How can a small protein grip a surface where acidic side chains lie among aromatic rings and stretches of exposed backbone? Charged and polar groups must give up water to enter an interface, while nonpolar groups need a partner of matching shape. That is the problem posed by this site on Immunity protein 22 from Oceanospirillales, faced here by a 94-residue minibinder.

Target sequence: MNFEKEGIVSVWYSTADYASIPDSYFEEDEQGLDQWAKNYQIISYDPENMETNGCETGCAPTKDIIGPCSWSGSYGEAVIKKIEKIGDKKISWLILLFDFEYRAKKTHIFQDEYVNFVGCFPFDIDANQLD

Starting binder sequence: NMRKKFFLKLLLERFYQALERAKAAGEFASEEDLKEEAAQFLVRLARRILGNSGAAGLRFLEQNRDVFEEVFGEEIVERTARNLRELIEEEARQ

This is the structural model for those sequences.
Amino acid sequence: MNFEKEGIVSVWYSTADYASIPDSYFEEDEQGLDQWAKNYQIISYDPENMETNGCETGCAPTKDIIGPCSWSGSYGEAVIKKIEKIGDKKISWLILLFDFEYRAKKTHIFQDEYVNFVGCFPFDIDANQLD
Amino acid sequence: NMRKKFFLKLLLERFYQALERAKAAGEFASEEDLKEEAAQFLVRLARRILGNSGAAGLRFLEQNRDVFEEVFGEEIVERTARNLRELIEEEARQ
């Protein structure tokens, strides 16, 4: 499915230790899609609109991981609260897709073995990082 | 909050692979065009993470120059730095 949507960021996170995830999960095919993208039925996205951040080993408070991400002052607190509602105060790493609205209600896919979908959030390209 | 260098490298490697796929698909007329596209991309990335100014972008690039050079090489990074310095001069005239 194609999920392009200006002004929306889609967010995923993991609590699995990054170093423990098999390399095959991250291997990209000829279209640039890895196992995460395939598991979530993402058939394309603009690579420039993807960001990732996290811990090389272990977990850290969500704010420490999302705070340095682009424009996070406009969406970061909402993401932190949503992840806490799911059940986590610390995460190992996250994935952001800007200008992208993942439609979980249509795919019915909210998690794979390592990665959980958080939600879609409006973002503001004029916002500073979350303090 | 500085982005951890490990994840910055992962992000940069994904971007580099996207450019290599575009090259393999014939999307660049020359190696020079590919280098310029890479440098322009790095300008946008560096500015985005710390703010929307040339000065912020240059600071980010220089603070993390080793990671940028490891993935993209010295020539592309120097071109990126030059473009950021030109942007700073342009911004100063406004």

Every structure and outcome here comes from computation, not from an assay. Each variant is made from the current lead and compared with it, beginning with the starting binder.

Q: Consider I49->R, in the binder's second helix. Is it predicted to raise, lower, or preserve binding to the target?

A: Preserve it, so the lead is unchanged. Both residues hydrogen-bond to target Q129 through their own backbone, which needs no particular side chain. Arginine adds a hydrogen bond to the backbone of target P68, but this may only repay the cost of taking the group out of water.

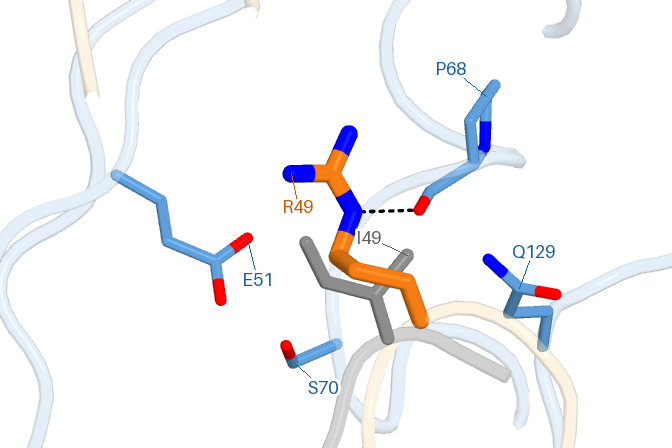
Binder I49->R near target E51, P68, S70 and Q129, with the old side chain gray, the new one orange and target residues blue. Throughout, dashed lines are the polar contacts of just the one model drawn; the discussion ignores those that don't recur across predictions.

Q: In what direction, if any, would F7->A, in the binder's first helix, move predicted binding?

A: Sharply downward. Binder F7 rests against target Y18, W93 and the stretch from T52 to C55. With alanine, the binder has no reliable placement on the target. A methyl group probably leaves too much of the ring's space empty. F7 stays.

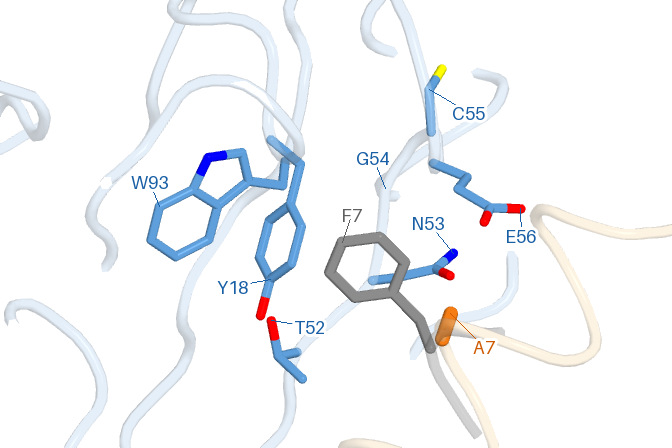
Binder F7->A, laid onto the lead's pose, among target Y18, T52 to E56 and W93.

Q: Might a binder carrying N1->S at its tip and G57->A in its third helix be expected to bind more poorly?

A: No; binding should be similar, and neither substitution is kept. Binder N1 lies against target P68, whereas serine finds no lasting partner. Binder position 57 has no steady contact with either residue in place. The P68 contact seems dispensable, although the two changes could be offsetting each other.

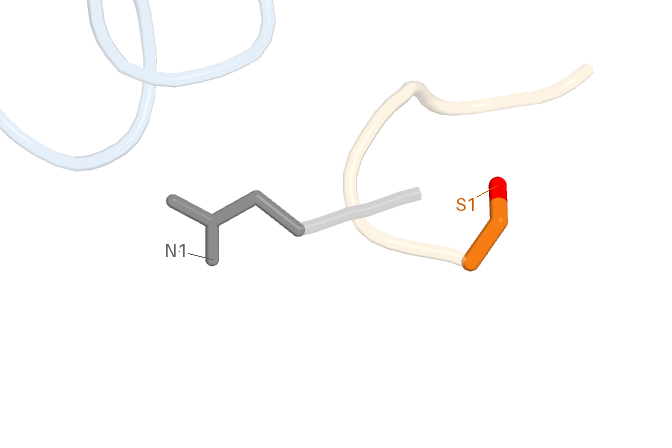
Binder N1->S, with the old binder laid onto the new pose and no target residue near enough to draw.

Q: How do R14->Q and R48->N together alter the way the binder is modelled to recognise the target?

A: Predicted recognition worsens greatly, and both arginines stay. From the first helix, binder R14 forms salt bridges with target E28 and D34, hydrogen-bonds to Y45 and leans on M50. From the second, binder R48 pairs with target E51, hydrogen-bonds to S70 and the E48 backbone, and lies against S70 and W71. The shorter, neutral replacements yield no trustworthy pose. Lost charge and reach are plausible causes, but this variant cannot divide the blame between the positions.

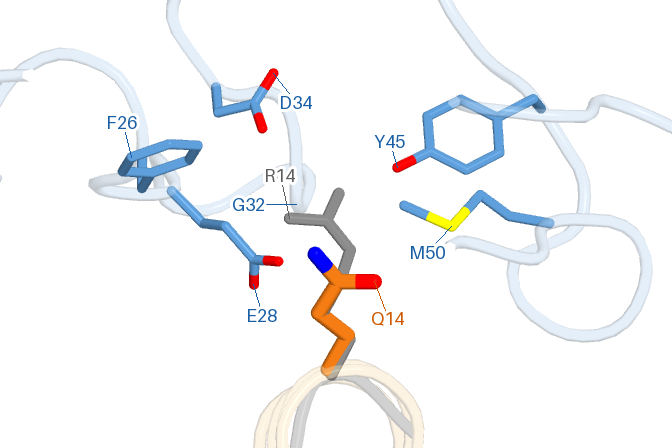
Binder R14->Q, laid onto the lead's pose, near target E28, D34, Y45 and M50.

Q: Pick the right word for predicted binding after K4->D, in the binder's opening loop: stronger or weaker?

A: Stronger, and this variant becomes the current lead. Lysine only grazes target N53, G54 and C55. Aspartate settles against G54 and makes a backbone hydrogen bond to N53, while binder R44 gains packing against target E48. Since the new bond uses the binder's backbone, the benefit may come from how a short side chain lets the loop sit.

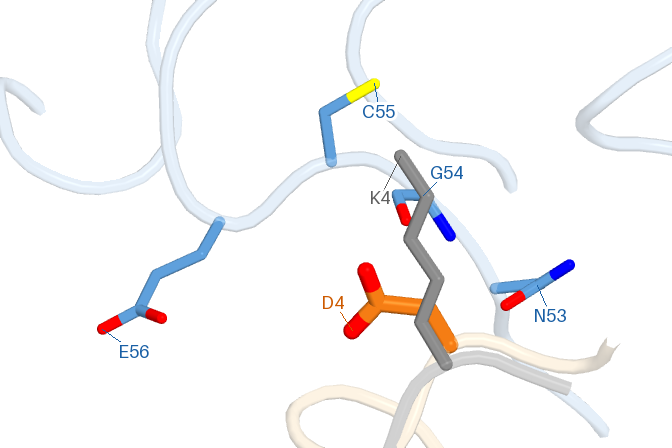
Binder K4->D beside target N53, G54, C55 and E56.

Q: Consider F7->T with R21->E, both in the binder's first helix. Should they raise, lower, or preserve binding?

A: Lower it greatly, by prediction, so neither is kept. In the lead, binder F7 nestles by target Y18 and W93, and binder R21 pairs with target E28 while resting on Q31 and G32. The variant cannot be placed with confidence. Threonine lacks the ring's broad surface, and glutamate would bring a negative charge toward E28; either or both could be responsible.

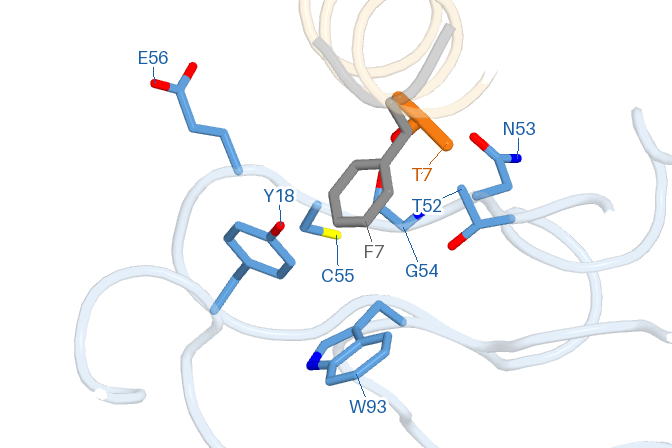
Binder F7->T, laid onto the lead's pose, among target Y18, T52 to E56 and W93.

Q: In what direction, if any, would D4->F in the binder's opening loop move computed binding?

A: Downward, so D4 stays. Phenylalanine gives up the contacts with target N53 and G54 and lies against P68 instead. Binder R3 loses its bonds to target E51 and T52 while picking up C55, and binder R48 loses packing with E51. The bulky ring appears to pull the loop into a less suitable arrangement.

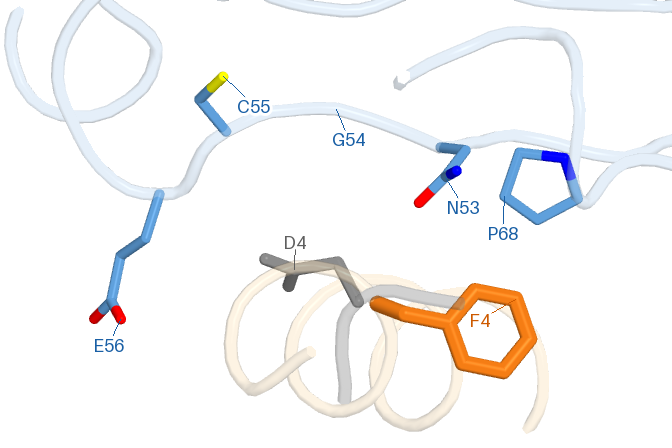
Binder D4->F with target N53 to E56 and P68.

Q: Might N52->Y, in the loop after the binder's second helix, be expected to give poorer binding?

A: Yes, poorer binding is expected. Tyrosine keeps asparagine's hydrogen bond to the backbone of target I125, adds one to W71, and presses against both residues. Elsewhere, however, binder D4 loses its hold on target N53 and G54, and binder R44 loses packing with target E48. Accommodating a ring here may disturb the wider fit. N52 stays.

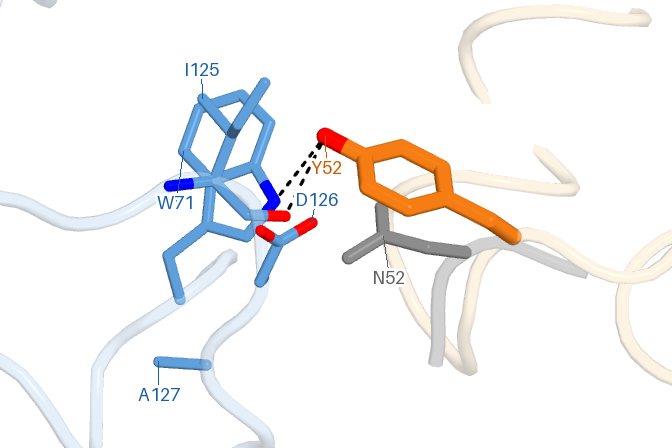
Binder N52->Y near target W71, I125, D126 and A127.

Q: How does F7->V alter the binder's predicted recognition of the target?

A: It worsens greatly, and the lead stands. Phenylalanine's packing around target Y18, G54 and W93 gives way to a complex with no dependable pose. Valine is nonpolar but short and branched near the backbone, which suggests that hydrophobicity alone is insufficient here.

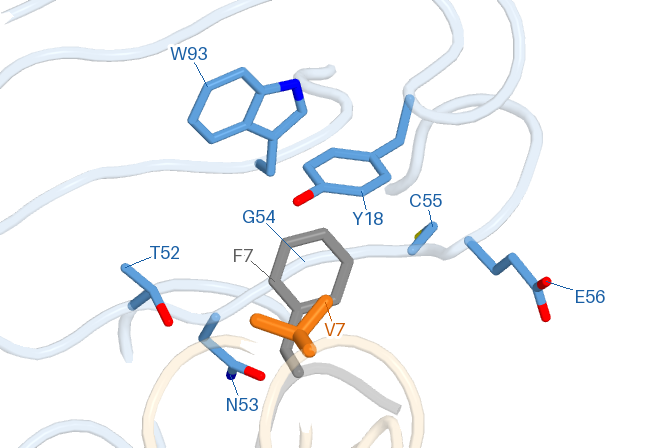
Binder F7->V with target Y18, T52 to E56 and W93.

Q: Pick the word for the expected binding of Q17->N, in the binder's first helix: stronger or weaker?

A: Neither; about equal, and it is not carried forward. Glutamine and asparagine both merely brush target E28, so shortening the neutral amide probably sacrifices little. Binder R44 loses packing against target E48 without evident cost.

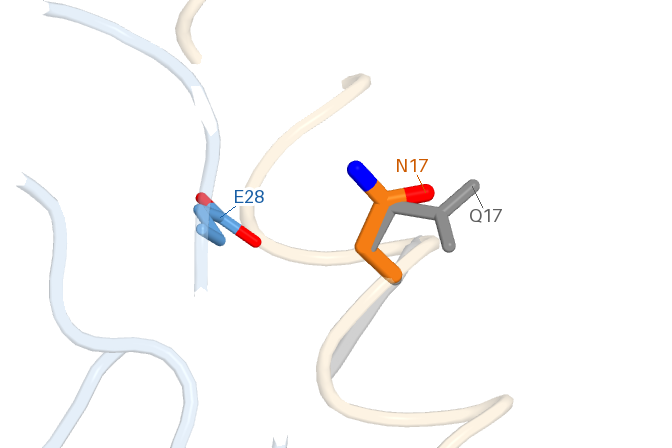
Binder Q17->N beside target E28.

Q: Consider R21->L in the binder's first helix. Does it raise, lower, or preserve modelled binding?

A: Lowers it, so R21 stays. Arginine's salt bridge with target E28 and its packing against Q31 and G32 are replaced by faint contact with E30 and G32. Binder R48 also loses packing with target E51. This acidic target loop seems better served by a long cationic side chain than by a hydrocarbon.

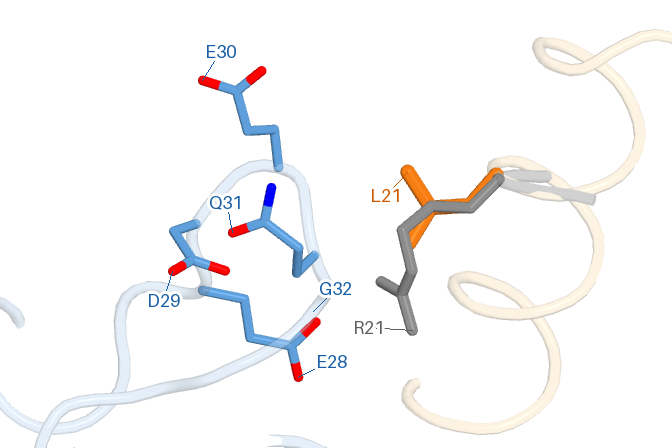
Binder R21->L beside the target loop from E28 to G32.

Q: In what direction, if any, would L10->R in the binder's first helix move predicted binding?

A: No direction; it stays roughly put, as does the lead. Arginine lies against target Y18 as leucine does, and adds a hydrogen bond to it. Binder R3 gains packing with target E51, but binder D4 loses target N53 and G54, and binder R21 loses target Q31. The gains and losses may cancel.

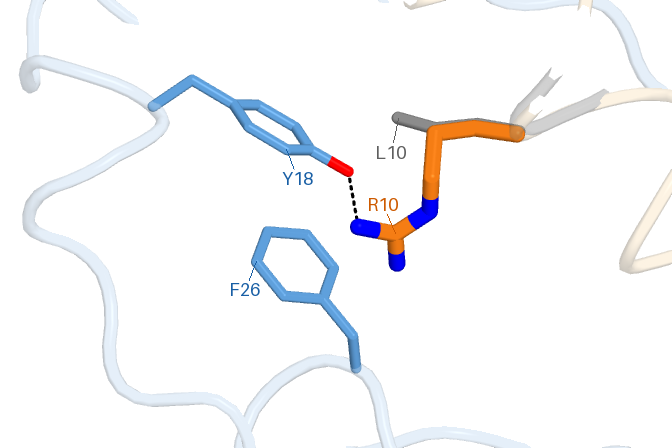
Binder L10->R near target Y18 and F26.

Q: Might the binder's F7->I variant be expected to bind the target more poorly?

A: Yes, far poorer binding is expected, and F7 stays. Isoleucine still meets target T52 and N53, but no longer Y18, G54, C55 or W93. Binder R48 also loses its packing with target E51 and its hydrogen bond to S70. Even a sizeable aliphatic group apparently cannot span the patch that the flat ring covers.

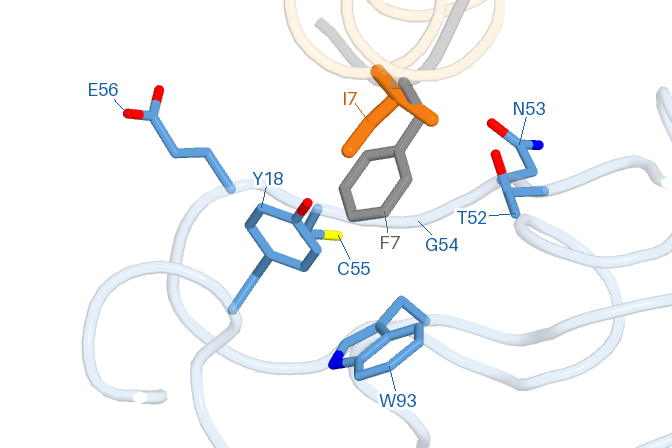
Binder F7->I with target Y18, T52 to E56 and W93.

Q: How do Q17->R in the binder's first helix and F41->V in its second alter predicted recognition?

A: Recognition improves, and both substitutions join D4 in the current lead. Where glutamine hardly reaches target E28, arginine forms a salt bridge. Valine keeps the contact that phenylalanine makes with target E48. Binder R48 gains a hydrogen bond to the target M50 backbone, although binder R44 and R48 lose some packing and binder E37 comes close to the like charge of target E48. The new salt bridge is an appealing explanation, but neither substitution is tested alone, so the credit belongs to the pair.

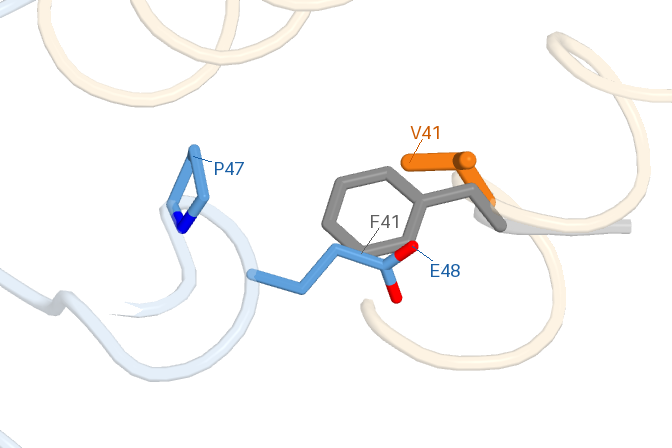
Binder F41->V beside target P47 and E48.

Q: Pick the word for the predicted binding of the binder's F7->K variant: stronger or weaker?

A: Much weaker, so the lead is retained. The ring's contacts with target Y18, W93 and T52 to C55 are exchanged for no credible pose at all. Lysine has length but no flat face, and its charge would probably be costly to bury there.

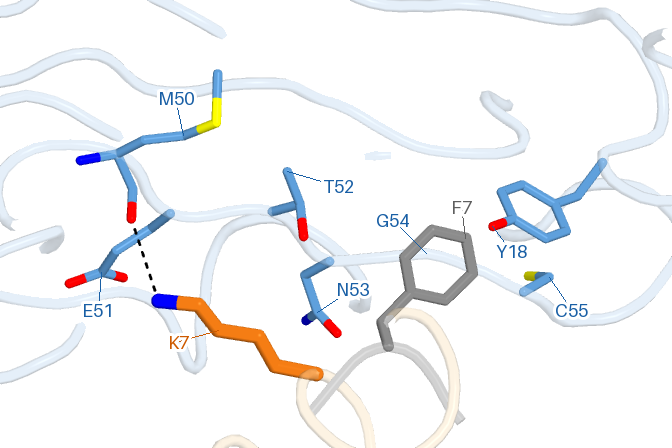
Binder F7->K with target Y18 and M50 to C55.

Q: Consider N52->W in the loop after the binder's second helix. Is it computed to raise, lower, or preserve binding?

A: Lower it, and asparagine stays. In the current lead, binder N52 only skims target I125 and D126. Tryptophan rests against target W71 and I125 and hydrogen-bonds to the I125 backbone, but binder R48 loses its bond to the target M50 backbone. As with tyrosine, extra local contact seems to come at the expense of fit elsewhere.

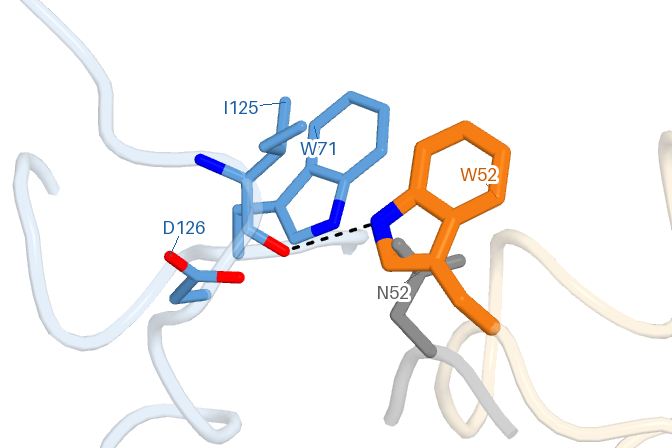
Binder N52->W near target W71, I125 and D126.

Q: In what direction, if any, would R3->P in the binder's opening loop move expected binding?

A: Upward, making this variant the current lead. Arginine lies against target E51 and N53, forms a salt bridge with E51 and hydrogen-bonds to the T52 backbone. Proline trades all this for packing against target P68. Meanwhile binder N1 gains a backbone hydrogen bond to target Q129, and binder R48 regains packing with E51. Proline restricts the backbone and may hold the loop in a useful shape, though the contacts alone do not establish this.

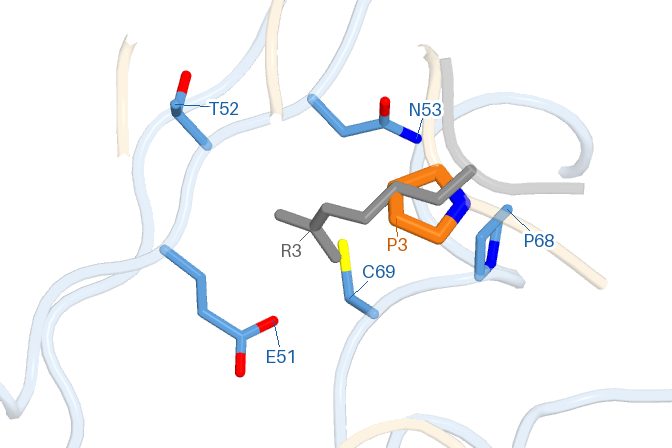
Binder R3->P with target E51, T52, N53, P68 and C69.

Q: Might R14->I in the binder's first helix be expected to give poorer binding?

A: No; binding should be similar, and the lead keeps R14. Isoleucine gives up the salt bridges with target E28 and D34 and the hydrogen bond to Y45, making only glancing contact with E28, P47 and M50. The contacts do not explain why this costs so little. Binder R17 and R21 may already satisfy E28. The result hints that R48->N mattered in the earlier double substitution, but both the replacement at position 14 and the surrounding design differ.

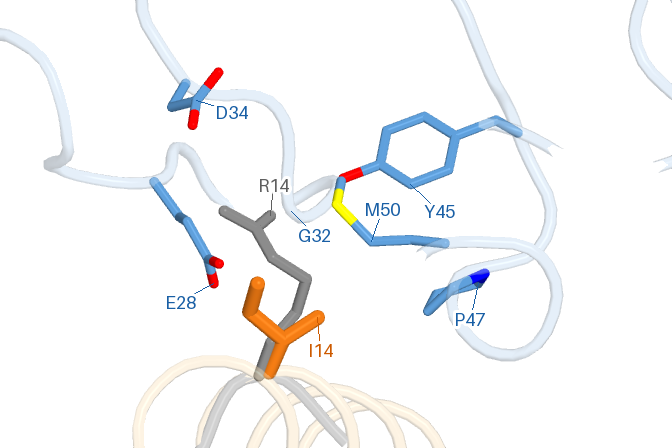
Binder R14->I near target E28, D34, Y45, P47 and M50.

The best design overall carries R3->P, K4->D, Q17->R and F41->V. It has a confidently modelled interface and is predicted to bind far better than the starting binder.

Final binder sequence: NMPDKFFLKLLLERFYRALERAKAAGEFASEEDLKEEAAQVLVRLARRILGNSGAAGLRFLEQNRDVFEEVFGEEIVERTARNLRELIEEEARQ

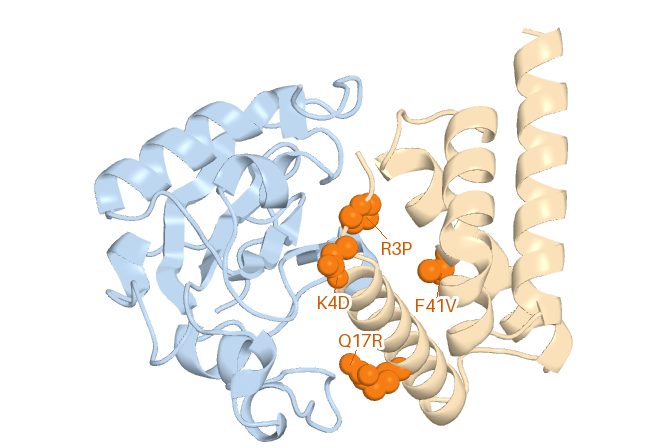
The whole final complex, with the target pale blue, the binder pale orange and the side chains that differ from the start as orange spheres.

Above all, the predictions favor phenylalanine at binder position 7, spread across target Y18, W93 and T52 to C55. Every variant with a small, branched or charged replacement fares far worse. Binder F6, L10, L11, F15 and A18 extend the packing along the first helix; of these only L10 is varied, and it tolerates arginine.

Around that core, the predictions favor arginines facing the target's acids: binder R21 toward target E28, binder R17 toward the same residue when accompanied by V41, and probably binder R48 toward target E51 and the nearby backbone. Binder R14, despite its rich contacts, can give way to isoleucine in the final design.

In the binder's loops, the predictions favor compact residues: proline at 3, aspartate at 4 and asparagine at 52. They argue against aromatic bulk at 4 or 52, against removing the positive charge at 21, and against judging a substitution by its local contacts without checking the rest of the interface.